Nanobody design against a Chelatococcus SUEL-type lectin domain-containing protein

The target, a SUEL-type lectin domain-containing protein from Chelatococcus, possibly a single domain of it: MRSIRSTAAIAVAAAAGLLGPAAPVDAASCEASQPCIVVRQAQYGLPGGGGKTCSAYSSVSNLCLGRSSCEIKVNNELCGDPAPGSRKTLFVSWQCDPDNREYFDSVQEYATMTIACEAPR

The starting nanobody, numbered sequentially along the chain: QVQLQESGGGLVQAGGSLRLSCAASGYAFSTYPNGWYRQAPGKEREFVAAISNLGFTIYADSVKGRFTISRDNAKNTVYLQMNSLKPEDTAVYYCAAYLRRPFSADYWGQGTQVTVSS

Modelled complex:
Amino acid sequence: MRSIRSTAAIAVAAAAGLLGPAAPVDAASCEASQPCIVVRQAQYGLPGGGGKTCSAYSSVSNLCLGRSSCEIKVNNELCGDPAPGSRKTLFVSWQCDPDNREYFDSVQEYATMTIACEAPR
Amino acid sequence: QVQLQESGGGLVQAGGSLRLSCAASGYAFSTYPNGWYRQAPGKEREFVAAISNLGFTIYADSVKGRFTISRDNAKNTVYLQMNSLKPEDTAVYYCAAYLRRPFSADYWGQGTQVTVSS
Repeated sequence: MRSIRSTAAIAVAAAAGLLGPAAPVDAASCEASQPCIVVRQAQYGLPGGGGKTCSAYSSVSNLCLGRSSCEIKVNNELCGDPAPGSRKTLFVSWQCDPDNREYFDSVQEYATMTIACEAPR
Repeated sequence: QVQLQESGGGLVQAGGSLRLSCAASGYAFSTYPNGWYRQAPGKEREFVAAISNLGFTIYADSVKGRFTISRDNAKNTVYLQMNSLKPEDTAVYYCAAYLRRPFSADYWGQGTQVTVSS
């Protein structure tokens, strides 16, 4: 599906009239030229499971809500420290609504993960 | 030239199990993620599962708890263990390779048919 998509005006751009100094959820809102990030899973810890991960789903979903791009600082503030003494990894999977293609990436602790949805062509 | 060859499909009764295999070549298998997609007649190809090169796994909601993805770097092979199969799982299953970041499916095999009878 690479065809041009008719773009409905997204009413979530209220940030133009109500944007405060700390640009909240509306400042990078999804809209006609940019798909919305839908976070599917977010795991923070050591790969392989075994109780060495915690779910970062709520933290990451809140950071990316209503956005087409999102920066996530990878640290213990996401969901605590599931593996003390080990350098941990954030693993995030997402879709770019309305496309149902699954995207994912991983970034180690102390770095920043950027996830984004590409504009349709 | 990335090559992905699926095997292990077939006909199985509802509630049964199958294990799919995907032999991969033409790229550094151990350094890149792999996954599985499926396509039922008249429907779009949909994501099933993926495994990162580090061992993180993700699953579509419809298969979570029933399917398990795994990989064997010594054999350059990715597997999909499919348990508690339902007629809704009937589809052609495609192995996928992810060679560019952010990872999304860029390469697929020819597919293997899975048919689940009631």

All structures and shifts in binding described here come from computation, and none has been measured.

The first step makes Y98->H and R101->G in the binder's CDR3, which is predicted to render it less sticky toward the target. H98 rests against target F104, as the tyrosine did. Glycine, however, gives up the arginine's salt bridge to target D105 and its hydrogen bond to the backbone of target S106, and the binder shifts position. Losing that polar anchor is a plausible cause, though the changes are not separated here. The starting design remains the incumbent.

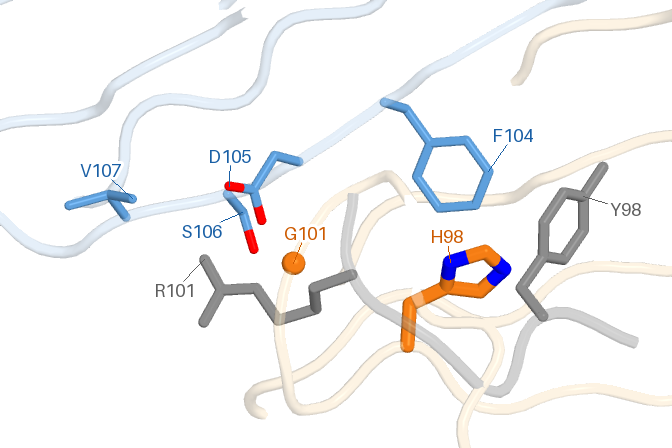
R101->G and Y98->H near target F104, D105, S106 and V107, with old side chains in gray, new ones in orange and target residues in blue. In every panel, a dashed line is a polar contact in that particular model; the description keeps to bonds found in a majority of the models.

Binding after I58->S in CDR2 and P102->F in CDR3 is predicted to be weaker. Binder I58 lies across target Q41, F91, S93 and F104. The small serine hydrogen-bonds to target S93 and E102 but keeps its packing only with F91. Binder F102 meets target W94 as the proline did, yet its neighbor F103 loses both its packing and its backbone hydrogen bond with target F104. Either change could be responsible, and neither is kept.

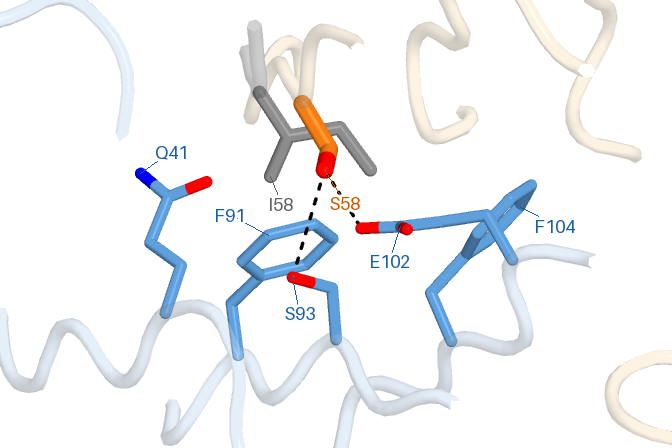
I58->S beside target Q41, F91, S93, E102 and F104.

Once I58->Y and F103->W are introduced, the nanobody is modelled as a weaker binder. W103 preserves the phenylalanine's contacts with target F104. Y58 adds hydrogen bonds to target S93 and E102 but no longer packs against F104, while binder S104 loses its packing with target R101. The new hydrogen bonds do not rescue the pair, and the incumbent stands.

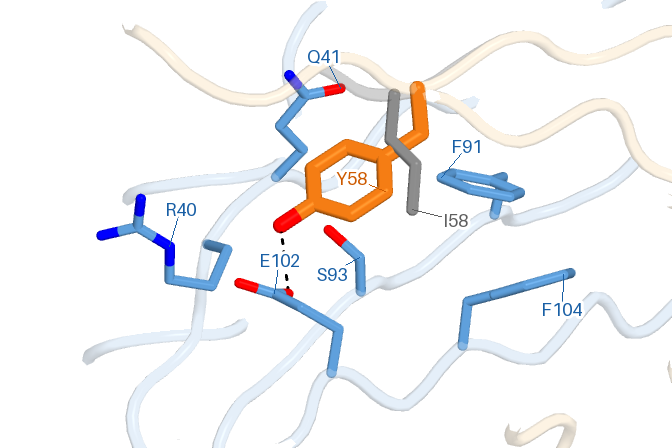
I58->Y among target R40, Q41, F91, S93, E102 and F104.

The next step puts F56->I and F103->L in the binder, and the prediction is a far poorer binder than the incumbent. In the incumbent, F56 of CDR2 sits among target Q43, T89 and F91 on the strands and L46 and P47 on a loop. Both replacements are hydrophobic but smaller than the rings they displace, and may fill their sites poorly. The variant cannot be placed reliably on the target, so no contacts are available to test that idea.

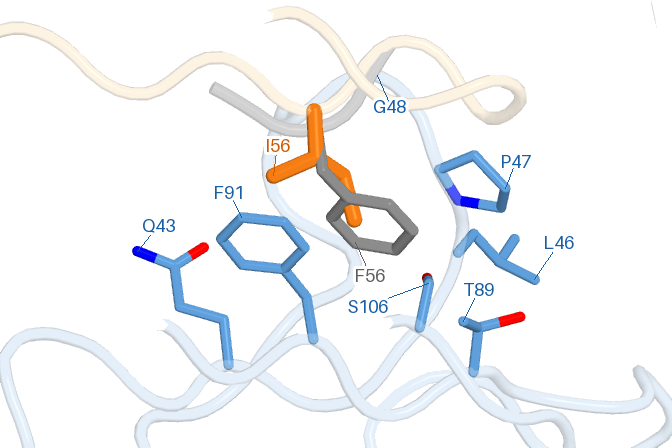
F56->I with target Q43, L46, P47, G48, T89, F91 and S106.

Combining F56->A with P102->F is expected to weaken binding greatly. Again no trustworthy complex emerges. Alanine's methyl group could hardly span the gap between target P47 and F91, and replacing binder P102 removes a restraint on the CDR3 backbone. The loss is larger than when P102->F accompanied I58->S, which casts suspicion on position 56. The pair is dropped.

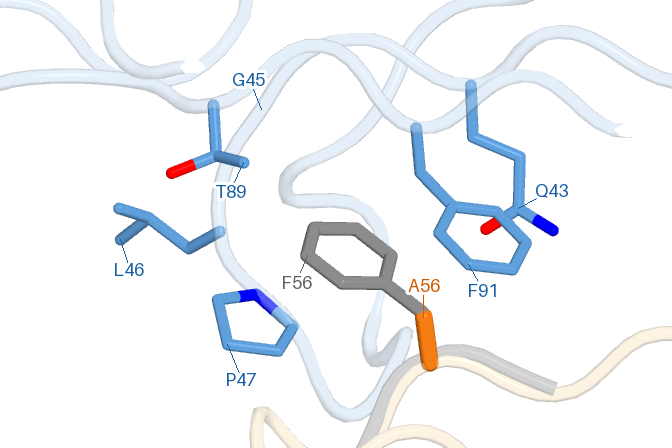
F56->A, laid onto the incumbent's pose, near target Q43, G45, L46, P47, T89 and F91.

The variant with F103->W alone is predicted to bind the target about as well as the incumbent. Tryptophan keeps the backbone hydrogen bond and the packing with target F104, and its larger ring finds no new partner. It is not adopted, but its neutrality suggests that I58->Y caused the loss when the two were combined.

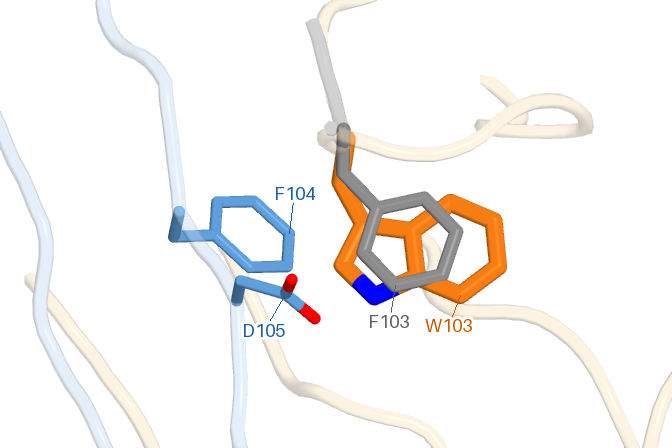
F103->W next to target F104 and D105.

Together, G55->H and I58->S in CDR2 render the binder much less sticky in the prediction. No dependable binding arrangement is found. In the incumbent, binder G55 only grazes target P47 and G48. A histidine there might crowd that loop or disfavor a turn that glycine makes easily, while serine removes hydrophobic bulk at position 58. The effects cannot be separated, and both changes are discarded.

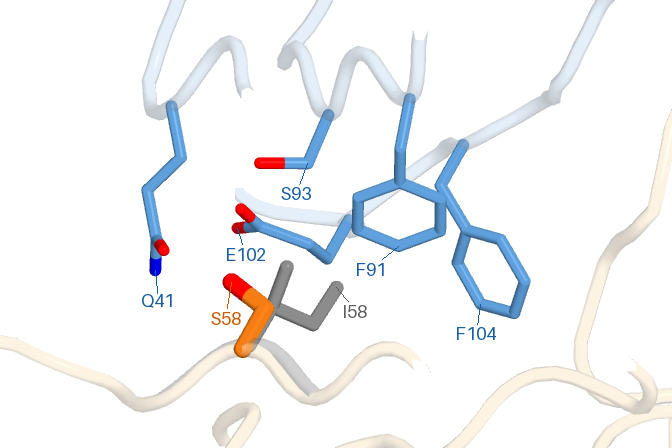
I58->S, laid onto the incumbent's pose, with target Q41, F91, S93, E102 and F104.

Predicted binding after I58->L is about the same. Leucine retains the contacts with target Q41, F91 and S93, though not with F104. An aliphatic side chain of equal size seems acceptable on these strands, but it brings no clear gain and the incumbent keeps I58.

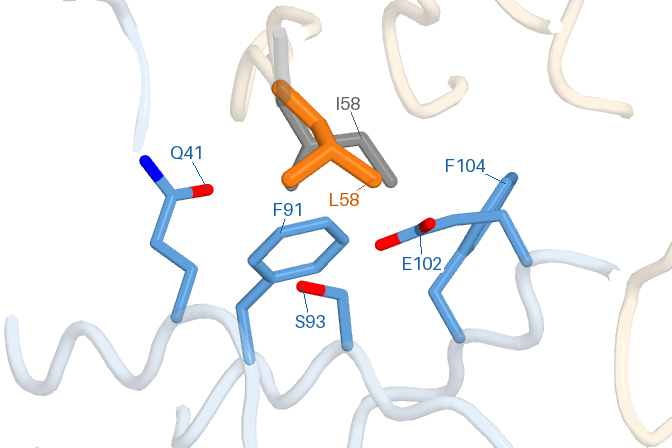
I58->L against target Q41, F91, S93, E102 and F104.

With P102->G introduced, the nanobody is expected to become a weaker binder. The proline packs against target W94, whereas glycine only brushes it. Next door, binder F103 loses its backbone hydrogen bond and packing with target F104, as it did in the variant carrying I58->S and P102->F. Proline's rigid ring probably holds CDR3 in the shape that pairs with the target strand, and it stays.

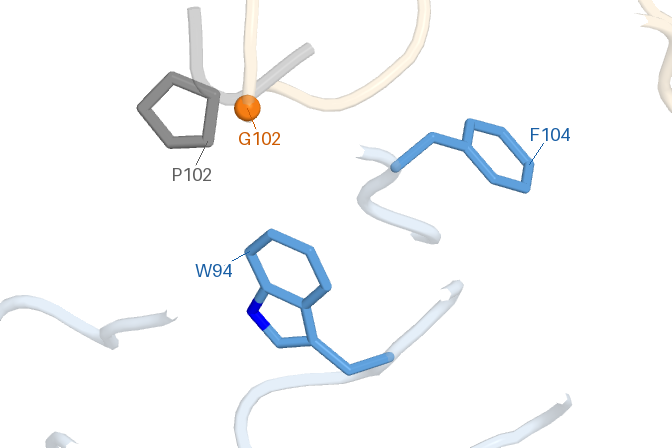
P102->G near target W94 and F104.

Y98->H on its own gives what is likely, by prediction, a better binder than the incumbent. Histidine packs against target F104 just as tyrosine did, and binder S104 gains a hydrogen bond to the backbone of target E102. The smaller ring may let CDR3 settle more favorably, although the contacts at position 98 do not explain the gain. The result also points to R101->G as the costly change in the first step. The H98 design becomes the incumbent.

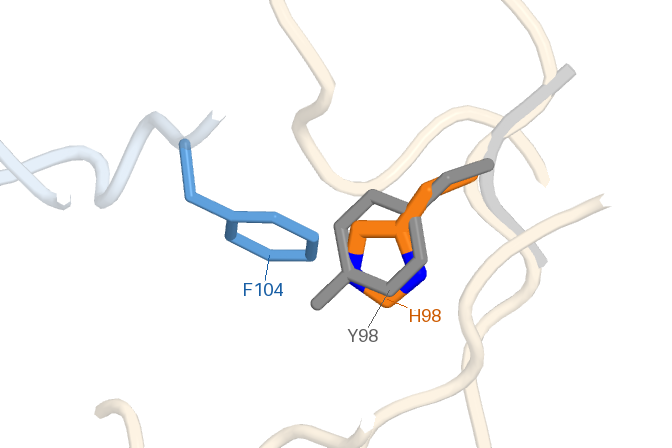
Y98->H beside target F104.

Made in this new incumbent, P102->G is expected to weaken binding. Packing with target W94 fades, binder F103 again lets go of target F104, and binder R101 loses its hydrogen bond to the backbone of target S106. A new contact between binder F103 and target P120 does not compensate. Seeing the loss in both backgrounds strengthens the inference that proline organizes its neighbors, so P102 is retained.

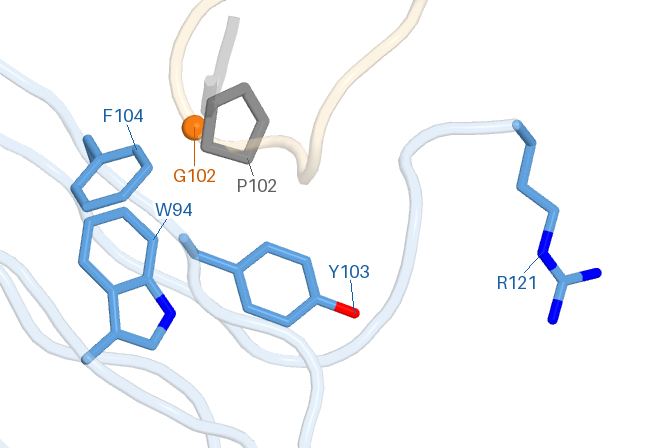
P102->G with target W94, Y103, F104 and R121.

The S52->G variant, altered in CDR2, is computed to bind the target worse. Serine's packing against target F91 disappears, and the nearby contacts rearrange. Binder L54 leaves target P47 for T89 and S106, binder N53 gains a hydrogen bond to the backbone of S106, and binder T57 loses its backbone hydrogen bond to target Q43. Even this small side chain appears to help seat the loop, and S52 stays.

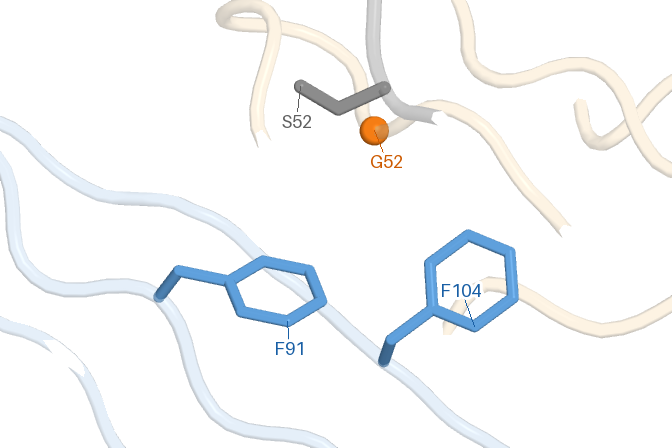
S52->G near target F91 and F104.

In the model, R101->S with P102->S renders the binder far less sticky. Serine at 101 cannot reproduce the arginine's salt bridge to target D105 and has no stable partner, while serine at 102 loses target W94. The binder moves, F103 loses its backbone pairing with target F104, and CDR2 loses contacts with target P47 and Q43. Removing the charged anchor and the loop's restraint together probably accounts for the size of the loss. The incumbent is unchanged.

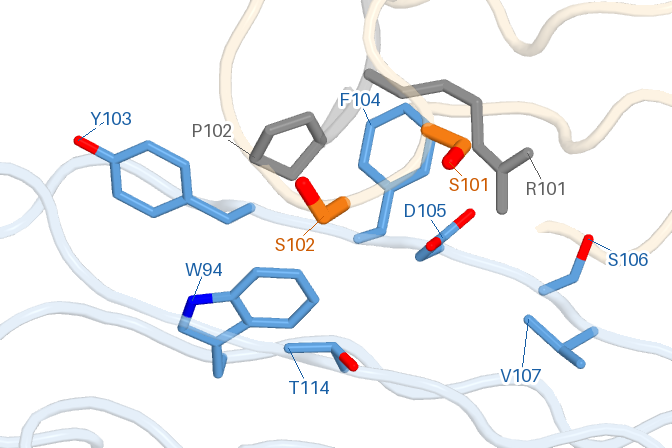
P102->S and R101->S along target W94, Y103, F104, D105, S106, V107 and T114.

Binding after L54->F in CDR2 and D106->E in CDR3 is predicted to be weaker. Leucine touches target P47, whereas the phenylalanine lies on target T89, S106 and Q108. Binder F56 loses target L46, and binder T57 loses its hydrogen bond to target Q43. Neither acid at binder position 106 holds a lasting target contact here, so the CDR2 rearrangement is the more visible suspect, though it is not isolated. Neither change is kept.

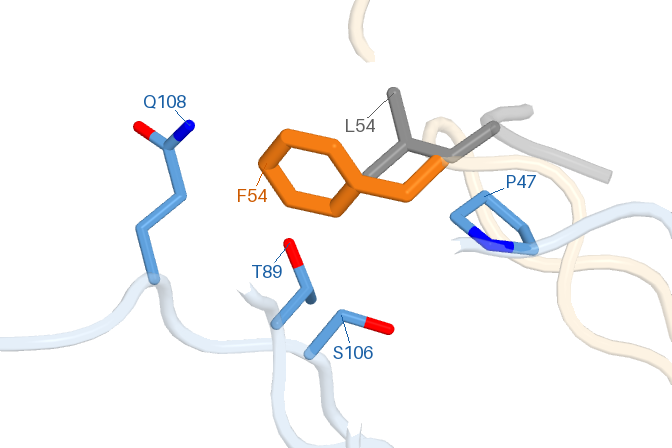
L54->F with target P47, T89, S106 and Q108.

Once L54->Y and F56->M are introduced, the nanobody is predicted to become a tighter binder. Y54 moves from target P47 to T89, S106 and Q108, a polar surface that may suit its hydroxyl. M56 keeps all of the phenylalanine's partners and adds target Y44 and G45, perhaps because its flexible chain can follow the loop. Binder S52 gains a hydrogen bond to target S106, while the bond from binder T57 to target Q43 is lost and so appears dispensable. F54 reached the same patch without a gain, so that contact alone is not an explanation. The changes share the credit, and both enter the incumbent.

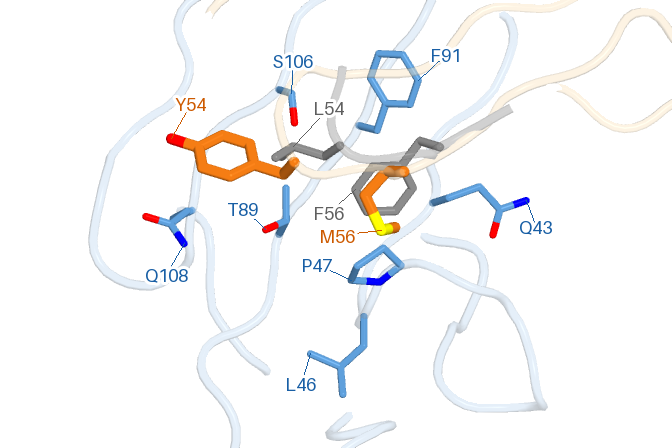
F56->M and L54->Y among target Q43, L46, P47, T89, F91, S106 and Q108.

M56->E and S104->H in the binder likely give a far poorer binder than the incumbent, according to the prediction. The variant has no reliable placement on the target. Glutamate would put a charge against target L46, P47 and F91, where shedding its water should be costly. Histidine would add bulk where binder S104 fits against target R101, E102 and Y103. Either could be disruptive, and both are dropped.

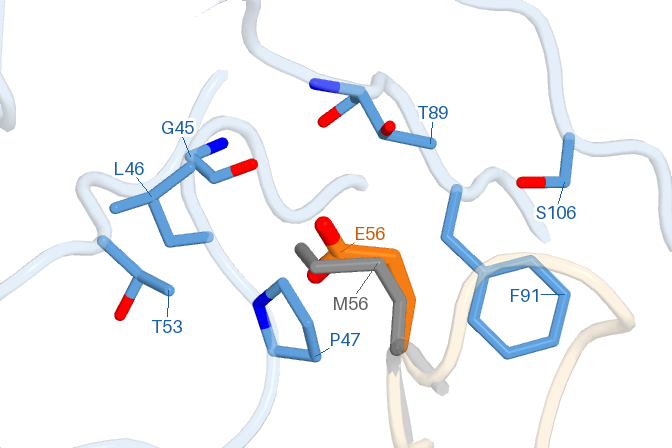
M56->E, laid onto the incumbent's pose, near target G45, L46, P47, T53, T89, F91 and S106.

Y54->E with M56->A is expected to weaken binding sharply. E54 hydrogen-bonds to target Q108 and touches P47 but gives up the tyrosine's packing on T89 and S106. A56 reaches only target P47 and F91, and binder S52 loses its hydrogen bond to target S106. CDR2 covers much less of the site, which probably outweighs the new polar contact. The incumbent keeps Y54 and M56.

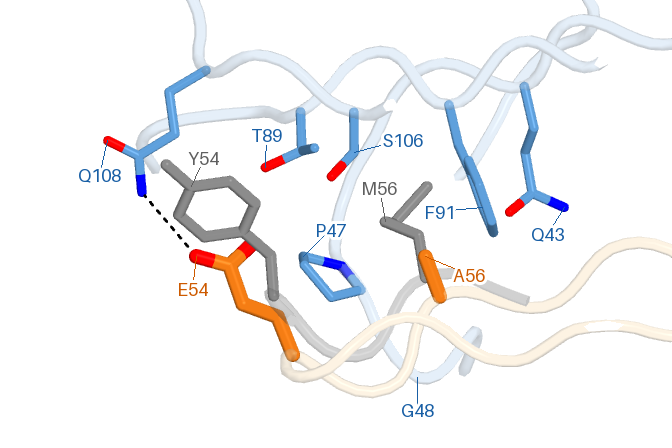
M56->A and Y54->E with target Q43, P47, G48, T89, F91, S106 and Q108.

The I58->L variant of the current incumbent is predicted to bind the target better. Leucine keeps target Q41, F91 and S93, gives up V92, and adds Q43 and F104, while binder F47 in the framework loses target E102. The same change was neutral in the starting design, so its benefit seems to depend on the changes made since, perhaps through the reseating of CDR2. It is carried forward.

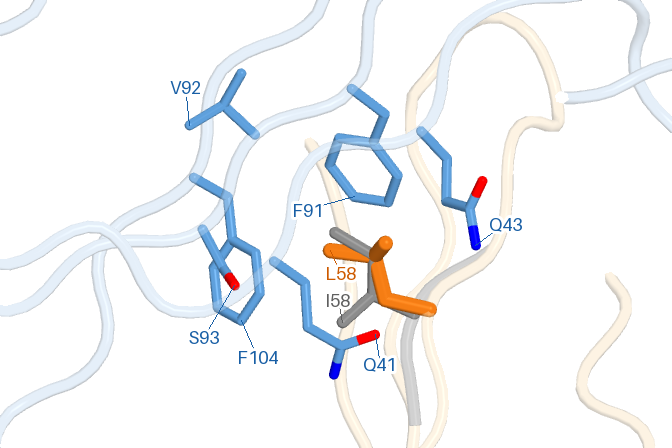
I58->L against target Q41, Q43, F91, V92, S93 and F104.

The best design overall carries L54->Y, F56->M, I58->L and Y98->H. It has a confidently modelled interface and is predicted to bind far better than the start.

Its sequence: QVQLQESGGGLVQAGGSLRLSCAASGYAFSTYPNGWYRQAPGKEREFVAAISNYGMTLYADSVKGRFTISRDNAKNTVYLQMNSLKPEDTAVYYCAAHLRRPFSADYWGQGTQVTVSS

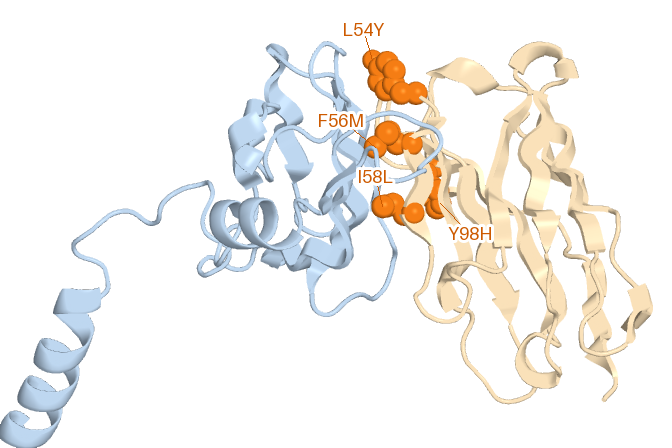
The whole final complex, with the target in pale blue, the binder in pale orange and the side chains that differ from the start as orange spheres.

The predictions favor a binder that covers the target's F91 and F104 with snug, uncharged side chains. In the best design, binder P33, A50 and L58 touch both rings, with F47 and H98 also on F104. Position 56 favors a large hydrophobic residue reaching from target F91 to the stretch from Q43 to P47, and methionine there works well alongside tyrosine at 54. Position 58 favors a medium aliphatic side chain, leucine in the final setting, and position 98 favors histidine over tyrosine. Serine at 52 is worth keeping.

In CDR3, the predictions favor arginine at 101 and proline at 102, with phenylalanine or tryptophan at 103. That advice rests on the earlier steps, since these residues are not among the main contacts of the final model. There, binder R100 lies against target D105, binder S104 meets target R101 and Y103, and binder D106 forms a salt bridge with target R101.

The predictions disfavor glycine at binder positions 52, 101 and 102. Variants with alanine, isoleucine or glutamate at 56, or serine or tyrosine at 58, also fare poorly, although each carries a second change. Above all, they disfavor trading hydrophobic packing for new hydrogen bonds, an exchange that never comes with better predicted binding here.